Mutating a minibinder against an NAD(P)H-binding protein

The target is an NAD(P)H-binding protein from Marinilabiliaceae, or possibly one domain of it.

Target sequence: MINFAIYGASGLTGSELAKILSQHPRVGKLYLAARKAITDLPDHVSYFNLKIGEIHVPQDVDVVFCCLGTTLKKAGSVEKFREVDHNAVLELASRVAQKGIETFVVISSIGANAKSRNYYIRTKGETDEALLKLKIPNLYIVRPSLIEGKRSENRIAEKLASMVLKPLKAIFIGPLRKYRPIKAVSLAKVMAHIAINKHHCNIIESEEIHKIAQLSENG

Starting binder sequence: NDDEEAYEEFEELFEEVEKELKEKGLSDKDIKDLYKLVKKLFSVALKYAKTFIKDRYSDDAKEYDKIYHELFLEFIEMLMDLGLYNPY

All structures and outcomes here are computed predictions, and none has been tested by experiment.

1. The mutant F10→H + L34→N + F52→L + E74→V ranks far worse than the starting design, which remains our reference. It cannot be placed reliably on the target, so we have only the old contacts to read. Binder F10 and L34 cover target M163 and L160, F52 lies against target I173 and P175, and E74 grazes target N118. Polar replacements facing M163 and L160 are plausible culprits, but the four effects cannot be separated.

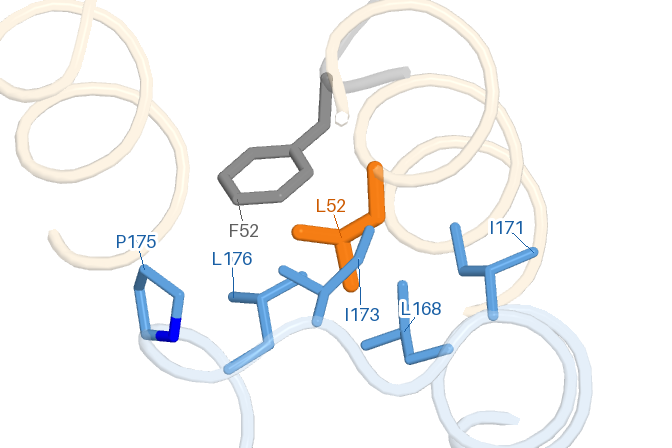
F52→L, overlaid on the reference pose, with the old side chain gray, the new one orange and target L168, I171, I173, P175 and L176 blue. Dashes in these pictures mark polar contacts in a single prediction; the text goes by what most predictions agree on, which may be fewer bonds.

2. Y88→N leaves the ranking about where it was. At the binder's C terminus, asparagine gives up tyrosine's hydrogen bonds to target D85 and K124 and some packing, but bonds to the backbone of target T70. The binder's main chain still holds target L12 and R151, which may matter more than the ring does.

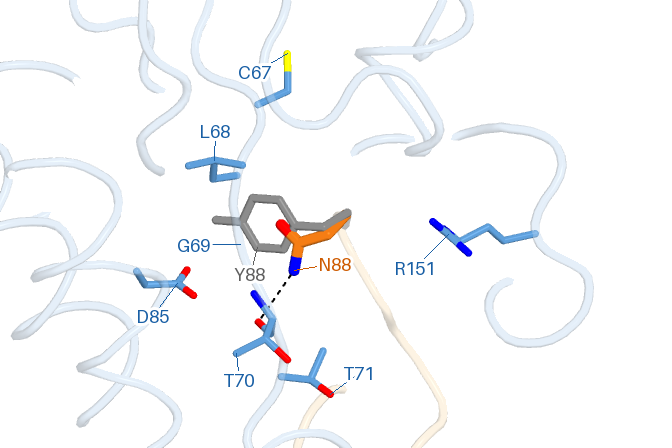
Y88→N among target L68, G69, T70, D85 and R151.

3. K24→I ranks level with the reference. In binder helix 1, the lysine rests against target I156, which the shorter, branched isoleucine hardly reaches. A more hydrophobic residue buys no extra packing on that side chain.

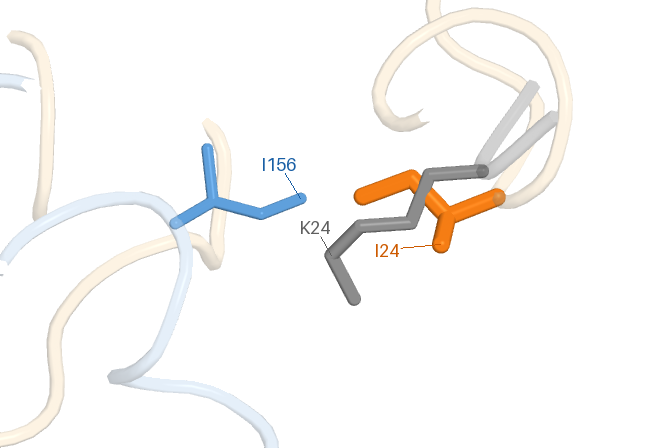
K24→I beside target I156.

4. A45→I + L46→I + I53→Y + Y88→H is predicted to leave binding essentially unchanged. Binder I45 extends its reach from target P167 and L168 to V164 and L165, while I46 and Y53 stay on target P167 and I171. Binder H88 keeps the bond to target D85 but loses K124. Lost packing elsewhere, including binder V38 on target V164, may offset any gain.

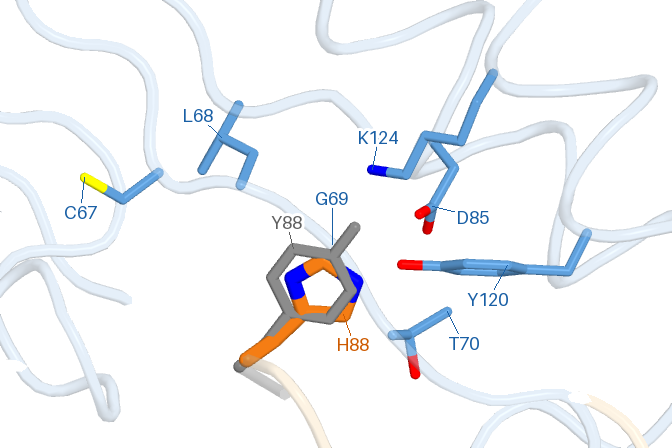
Y88→H near target G69, T70, D85 and K124.

5. With Y88→S, the ranking again hardly moves. Serine bonds to the backbone of target G69, and the main-chain bonds to target L12 and R151 survive. That so small a residue can replace tyrosine suggests the side chain is secondary here.

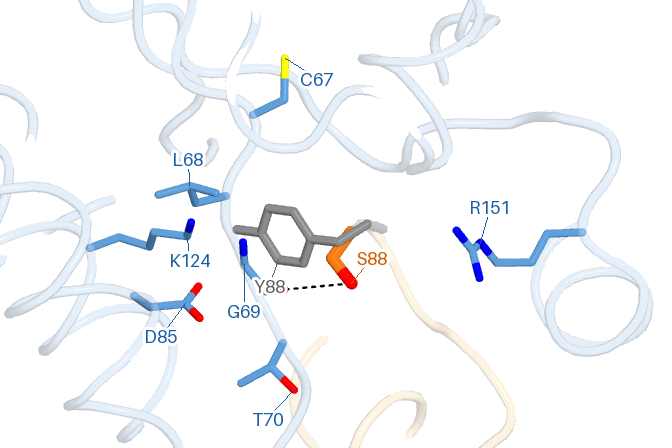
Y88→S with target G69, T70, D85, K124 and R151.

6. E9→Q + L34→I + E77→Q + D81→N is comparable to the reference by the score. Binder Q9 loses the salt bridge to target K166, I34 still covers target L160, and Q77 and N81 keep hydrogen bonds to target Y119. Amides can preserve such bonds without a charge, and none of these three acids appears essential.

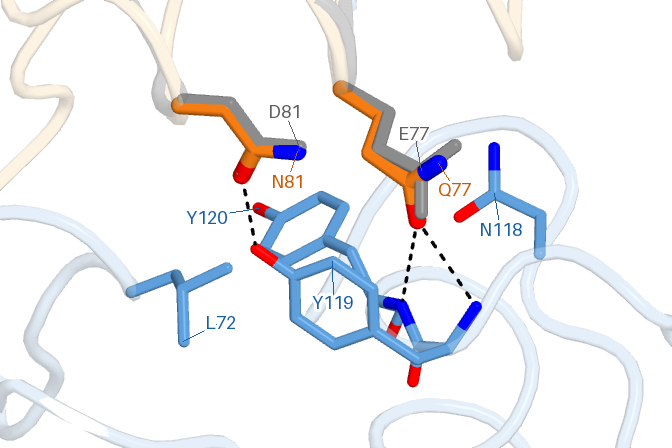
E77→Q + D81→N against target L72, N118, Y119 and Y120.

7. L79→F is predicted to impair binding. In binder helix 3, leucine meets target A157, and the ring adds L160. However, binder V38 loses target V164, and binder Y68 trades its contacts with target V164 and L168 for L176. The extra bulk probably disturbs the fit of the surrounding helices.

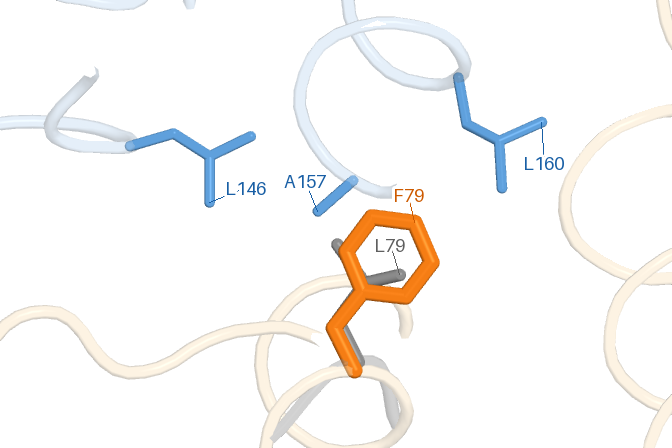
L79→F facing target L146, A157 and L160.

8. I53→W makes no appreciable difference to the ranking. From binder helix 2, both side chains lean on target I171, and the larger indole finds no additional steady partner.

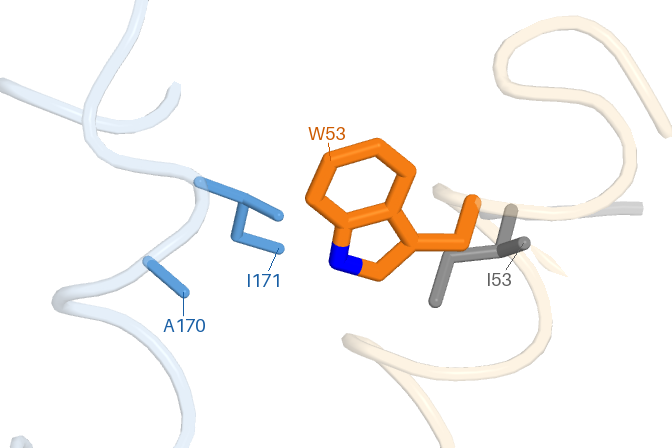
I53→W next to target A170 and I171.

9. Y68→F is predicted to improve binding and becomes the reference. Removing the hydroxyl from this helix 3 residue costs a hydrogen bond to the backbone of target V164. The ring keeps target L168 and Y179 and gains L165, which binder F72 now also touches. This leucine-rich patch seems to prefer a nonpolar ring, perhaps because the bond did not repay the cost of taking the hydroxyl out of water.

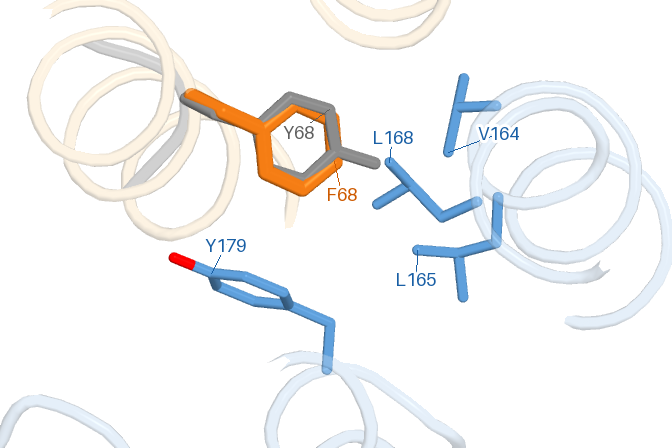
Y68→F among target V164, L165, L168 and Y179.

10. N86→D ranks about the same as the new reference. In the binder's tail, aspartate forms salt bridges with target K74 and R151 and retains the backbone bond to target N154. It also sits near target E153, so repulsion may cancel the attraction.

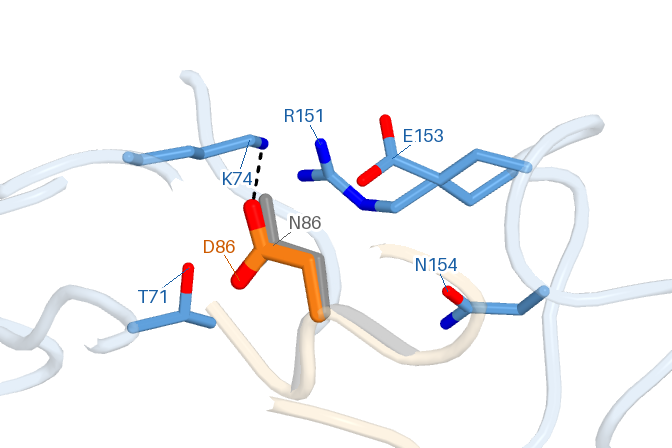
N86→D with target T71, K74, R151, E153 and N154.

11. Predicted binding holds steady with A49→Q. The helix 2 alanine only brushes target P167, L168 and I171, whereas glutamine lies against P167 and bonds to its backbone. That bond may simply replace one with water.

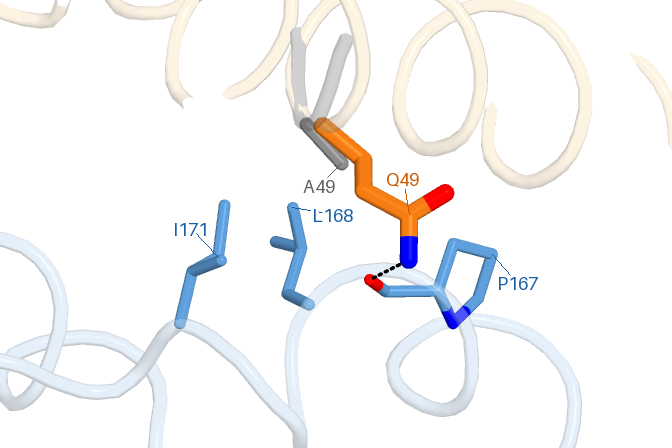
A49→Q beside target P167, L168 and I171.

12. Y88→N, now in the binder carrying F68, is once more neutral by the score. As before, bonds to target D85 and K124 give way to one with the T70 backbone, while the main chain stays attached to target L12 and R151.

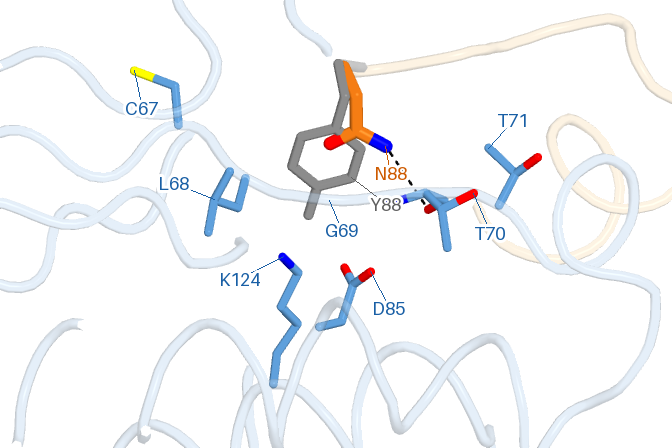
Y88→N near target G69, T70, D85 and K124.

13. Y48→F ranks alongside the reference. Either ring in helix 2 covers target L168 and L176. Unlike at binder position 68, removing the hydroxyl opens up no new packing.

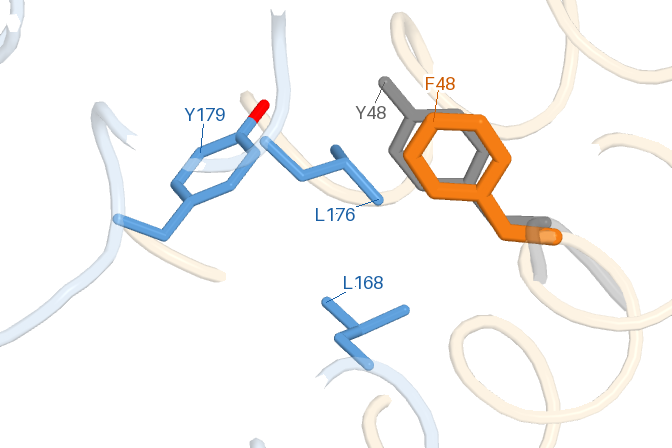
Y48→F with target L168, L176 and Y179.

14. F52→T + E77→R + N86→D + Y88→N has little net effect on predicted binding. Binder T52 keeps target I171 but releases I173 and L176, and R77 stays against target N118 and Y119 without glutamate's bond to the Y119 backbone. Binder D86 again meets mixed charges, and N88 still holds target L12. The large ring at binder position 52 looks dispensable, at least in this combination.

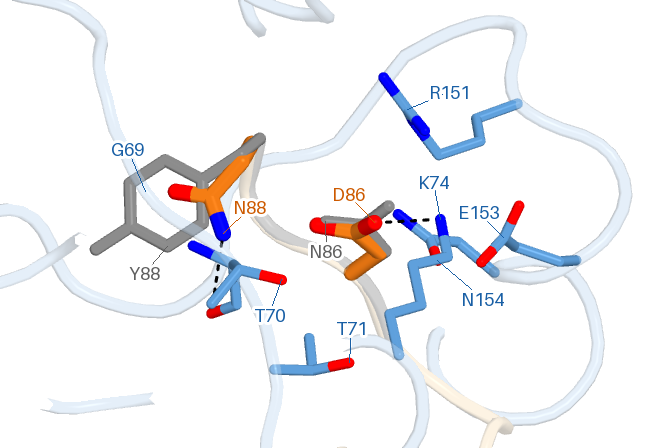
Y88→N + N86→D near target G69, T70, K74, R151 and E153.

15. F14→I + E16→S + L34→V + L46→V is inferior by the score. Binder I14 keeps target M163 but loses L160, and V34 now scarcely reaches that same leucine. Binder position 16 has no stable partner either way, and V46 remains on target P167. Uncovering L160 is the likeliest cause, though no mutation is tested alone.

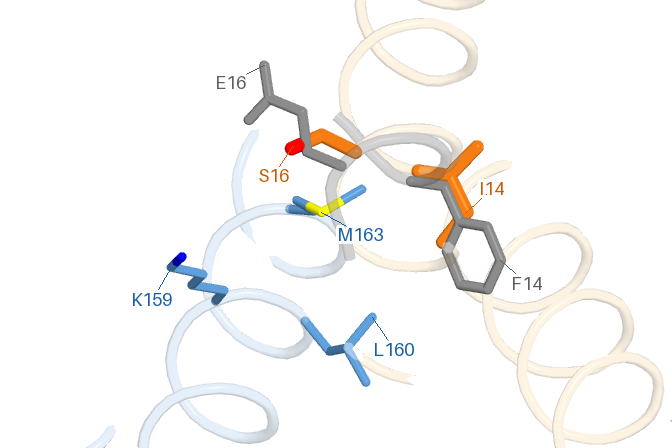
F14→I + E16→S with target K159, L160 and M163.

16. Y85→T is predicted to diminish binding sharply. This tyrosine in the binder's tail nestles against target L146, N154 and A157 and hydrogen-bonds to the backbone of target I147. Threonine loses the bond and makes only glancing contacts, and binder F72 also comes off target L146. The site apparently needs a side chain long enough to fill it and reach the backbone beyond.

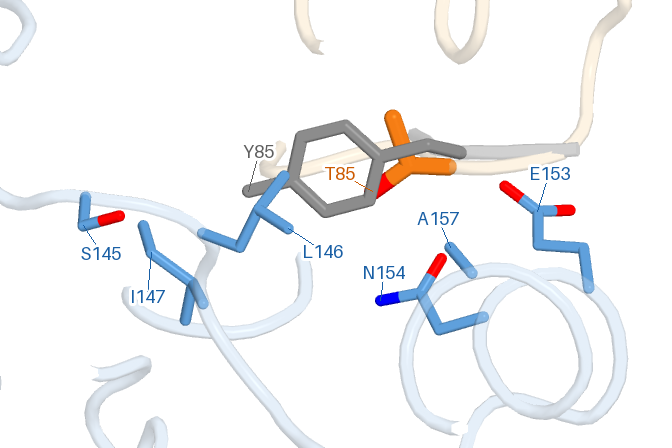
Y85→T among target L146, I147, N154 and A157.

17. L13→E + L41→A + H69→L + E77→R is superior by the score, and all four mutations pass into the reference. Binder E13 and A41 retain target M163 and V164, respectively, and L69 stays against target Y179 while adding a hydrogen bond from its own backbone. Binder R77 remains on target N118 and Y119, and E74 gains a bond to N118. Losses include the bond to the target Y119 backbone and the salt bridge from binder E20 to target K159. A better fit around Y179 may contribute, but no single mutation can take the credit.

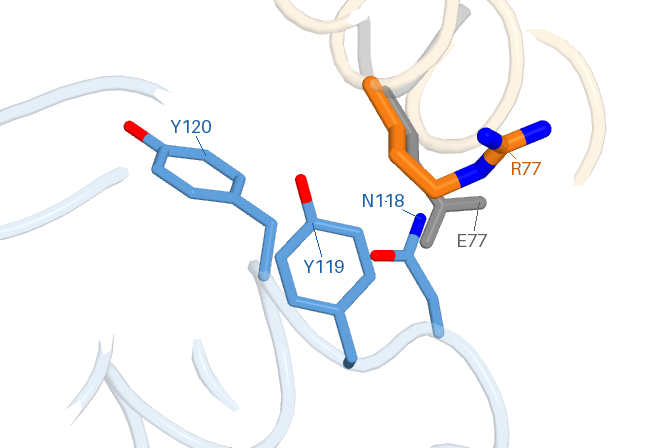
E77→R against target N118, Y119 and Y120.

18. F10→M + E13→P + V17→A + A45→L ranks worse than that reference. Binder M10 largely lets go of target M163, and A17 loses valine's packing on target K159 and L160. Binder P13 still meets M163, but proline may strain helix 1. Binder L45 gains target L165, while Y48 and A49 lose target L168 and P167. Thinner coverage by helix 1 is a reasonable, unproven explanation.

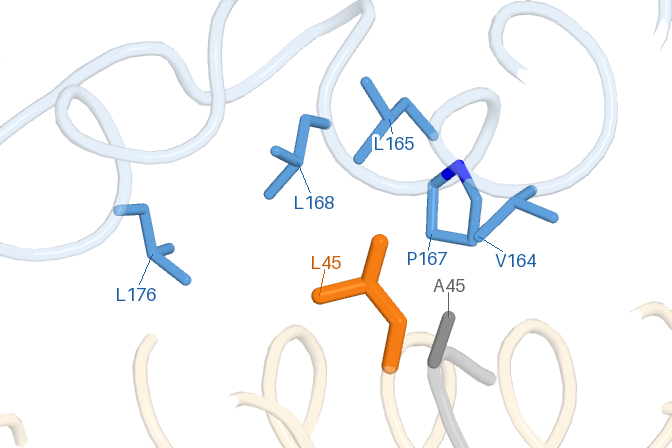
A45→L facing target V164, L165, P167, L168 and L176.

The best design is mutant 17, which differs from the start by L13→E + L41→A + Y68→F + H69→L + E77→R. It ranks better than the starting binder, and its interface is predicted with confidence.

Final binder sequence: NDDEEAYEEFEEEFEEVEKELKEKGLSDKDIKDLYKLVKKAFSVALKYAKTFIKDRYSDDAKEYDKIFLELFLEFIRMLMDLGLYNPY

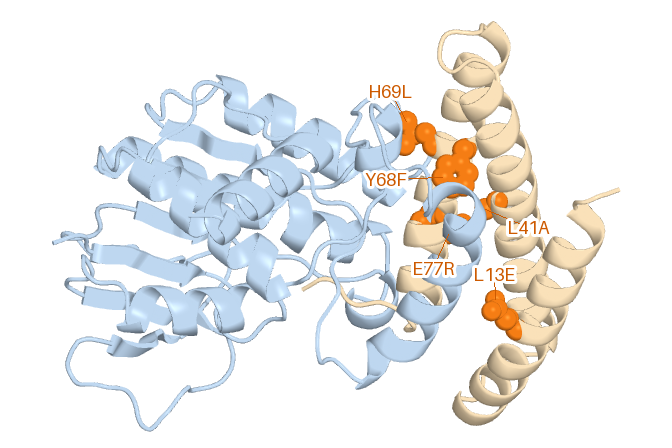
The final complex, with the target pale blue, the binder pale orange and side chains that differ from the start as orange spheres.

The predictions favor a binder that covers the target's hydrophobic stretch from I156 to Y179 with well-fitted nonpolar side chains. Binder F10, F14, V17, L34, V38 and F75 enclose target L160, M163 and V164, while F68, L69 and F72 gather around target Y179. At binder position 68, phenylalanine is preferred to tyrosine, the only gain traced to one mutation. In the tail, the predictions strongly favor tyrosine over threonine at position 85, with its ring on target L146 and its hydrogen bond to target I147.

There is more freedom at binder position 88, where the backbone bond to target L12 persists with every side chain tried, and at 24, 48, 49, 53 and 86, where the single substitutions are neutral even when they add polar bonds. Binder position 77 accepts long polar residues of either charge against target N118 and Y119. The predictions argue against shortening binder Y85 or enlarging L79 to phenylalanine. Less certainly, since the evidence comes from combined mutations, they also disfavor proline in helix 1 and smaller or polar replacements that uncover target L160 and M163.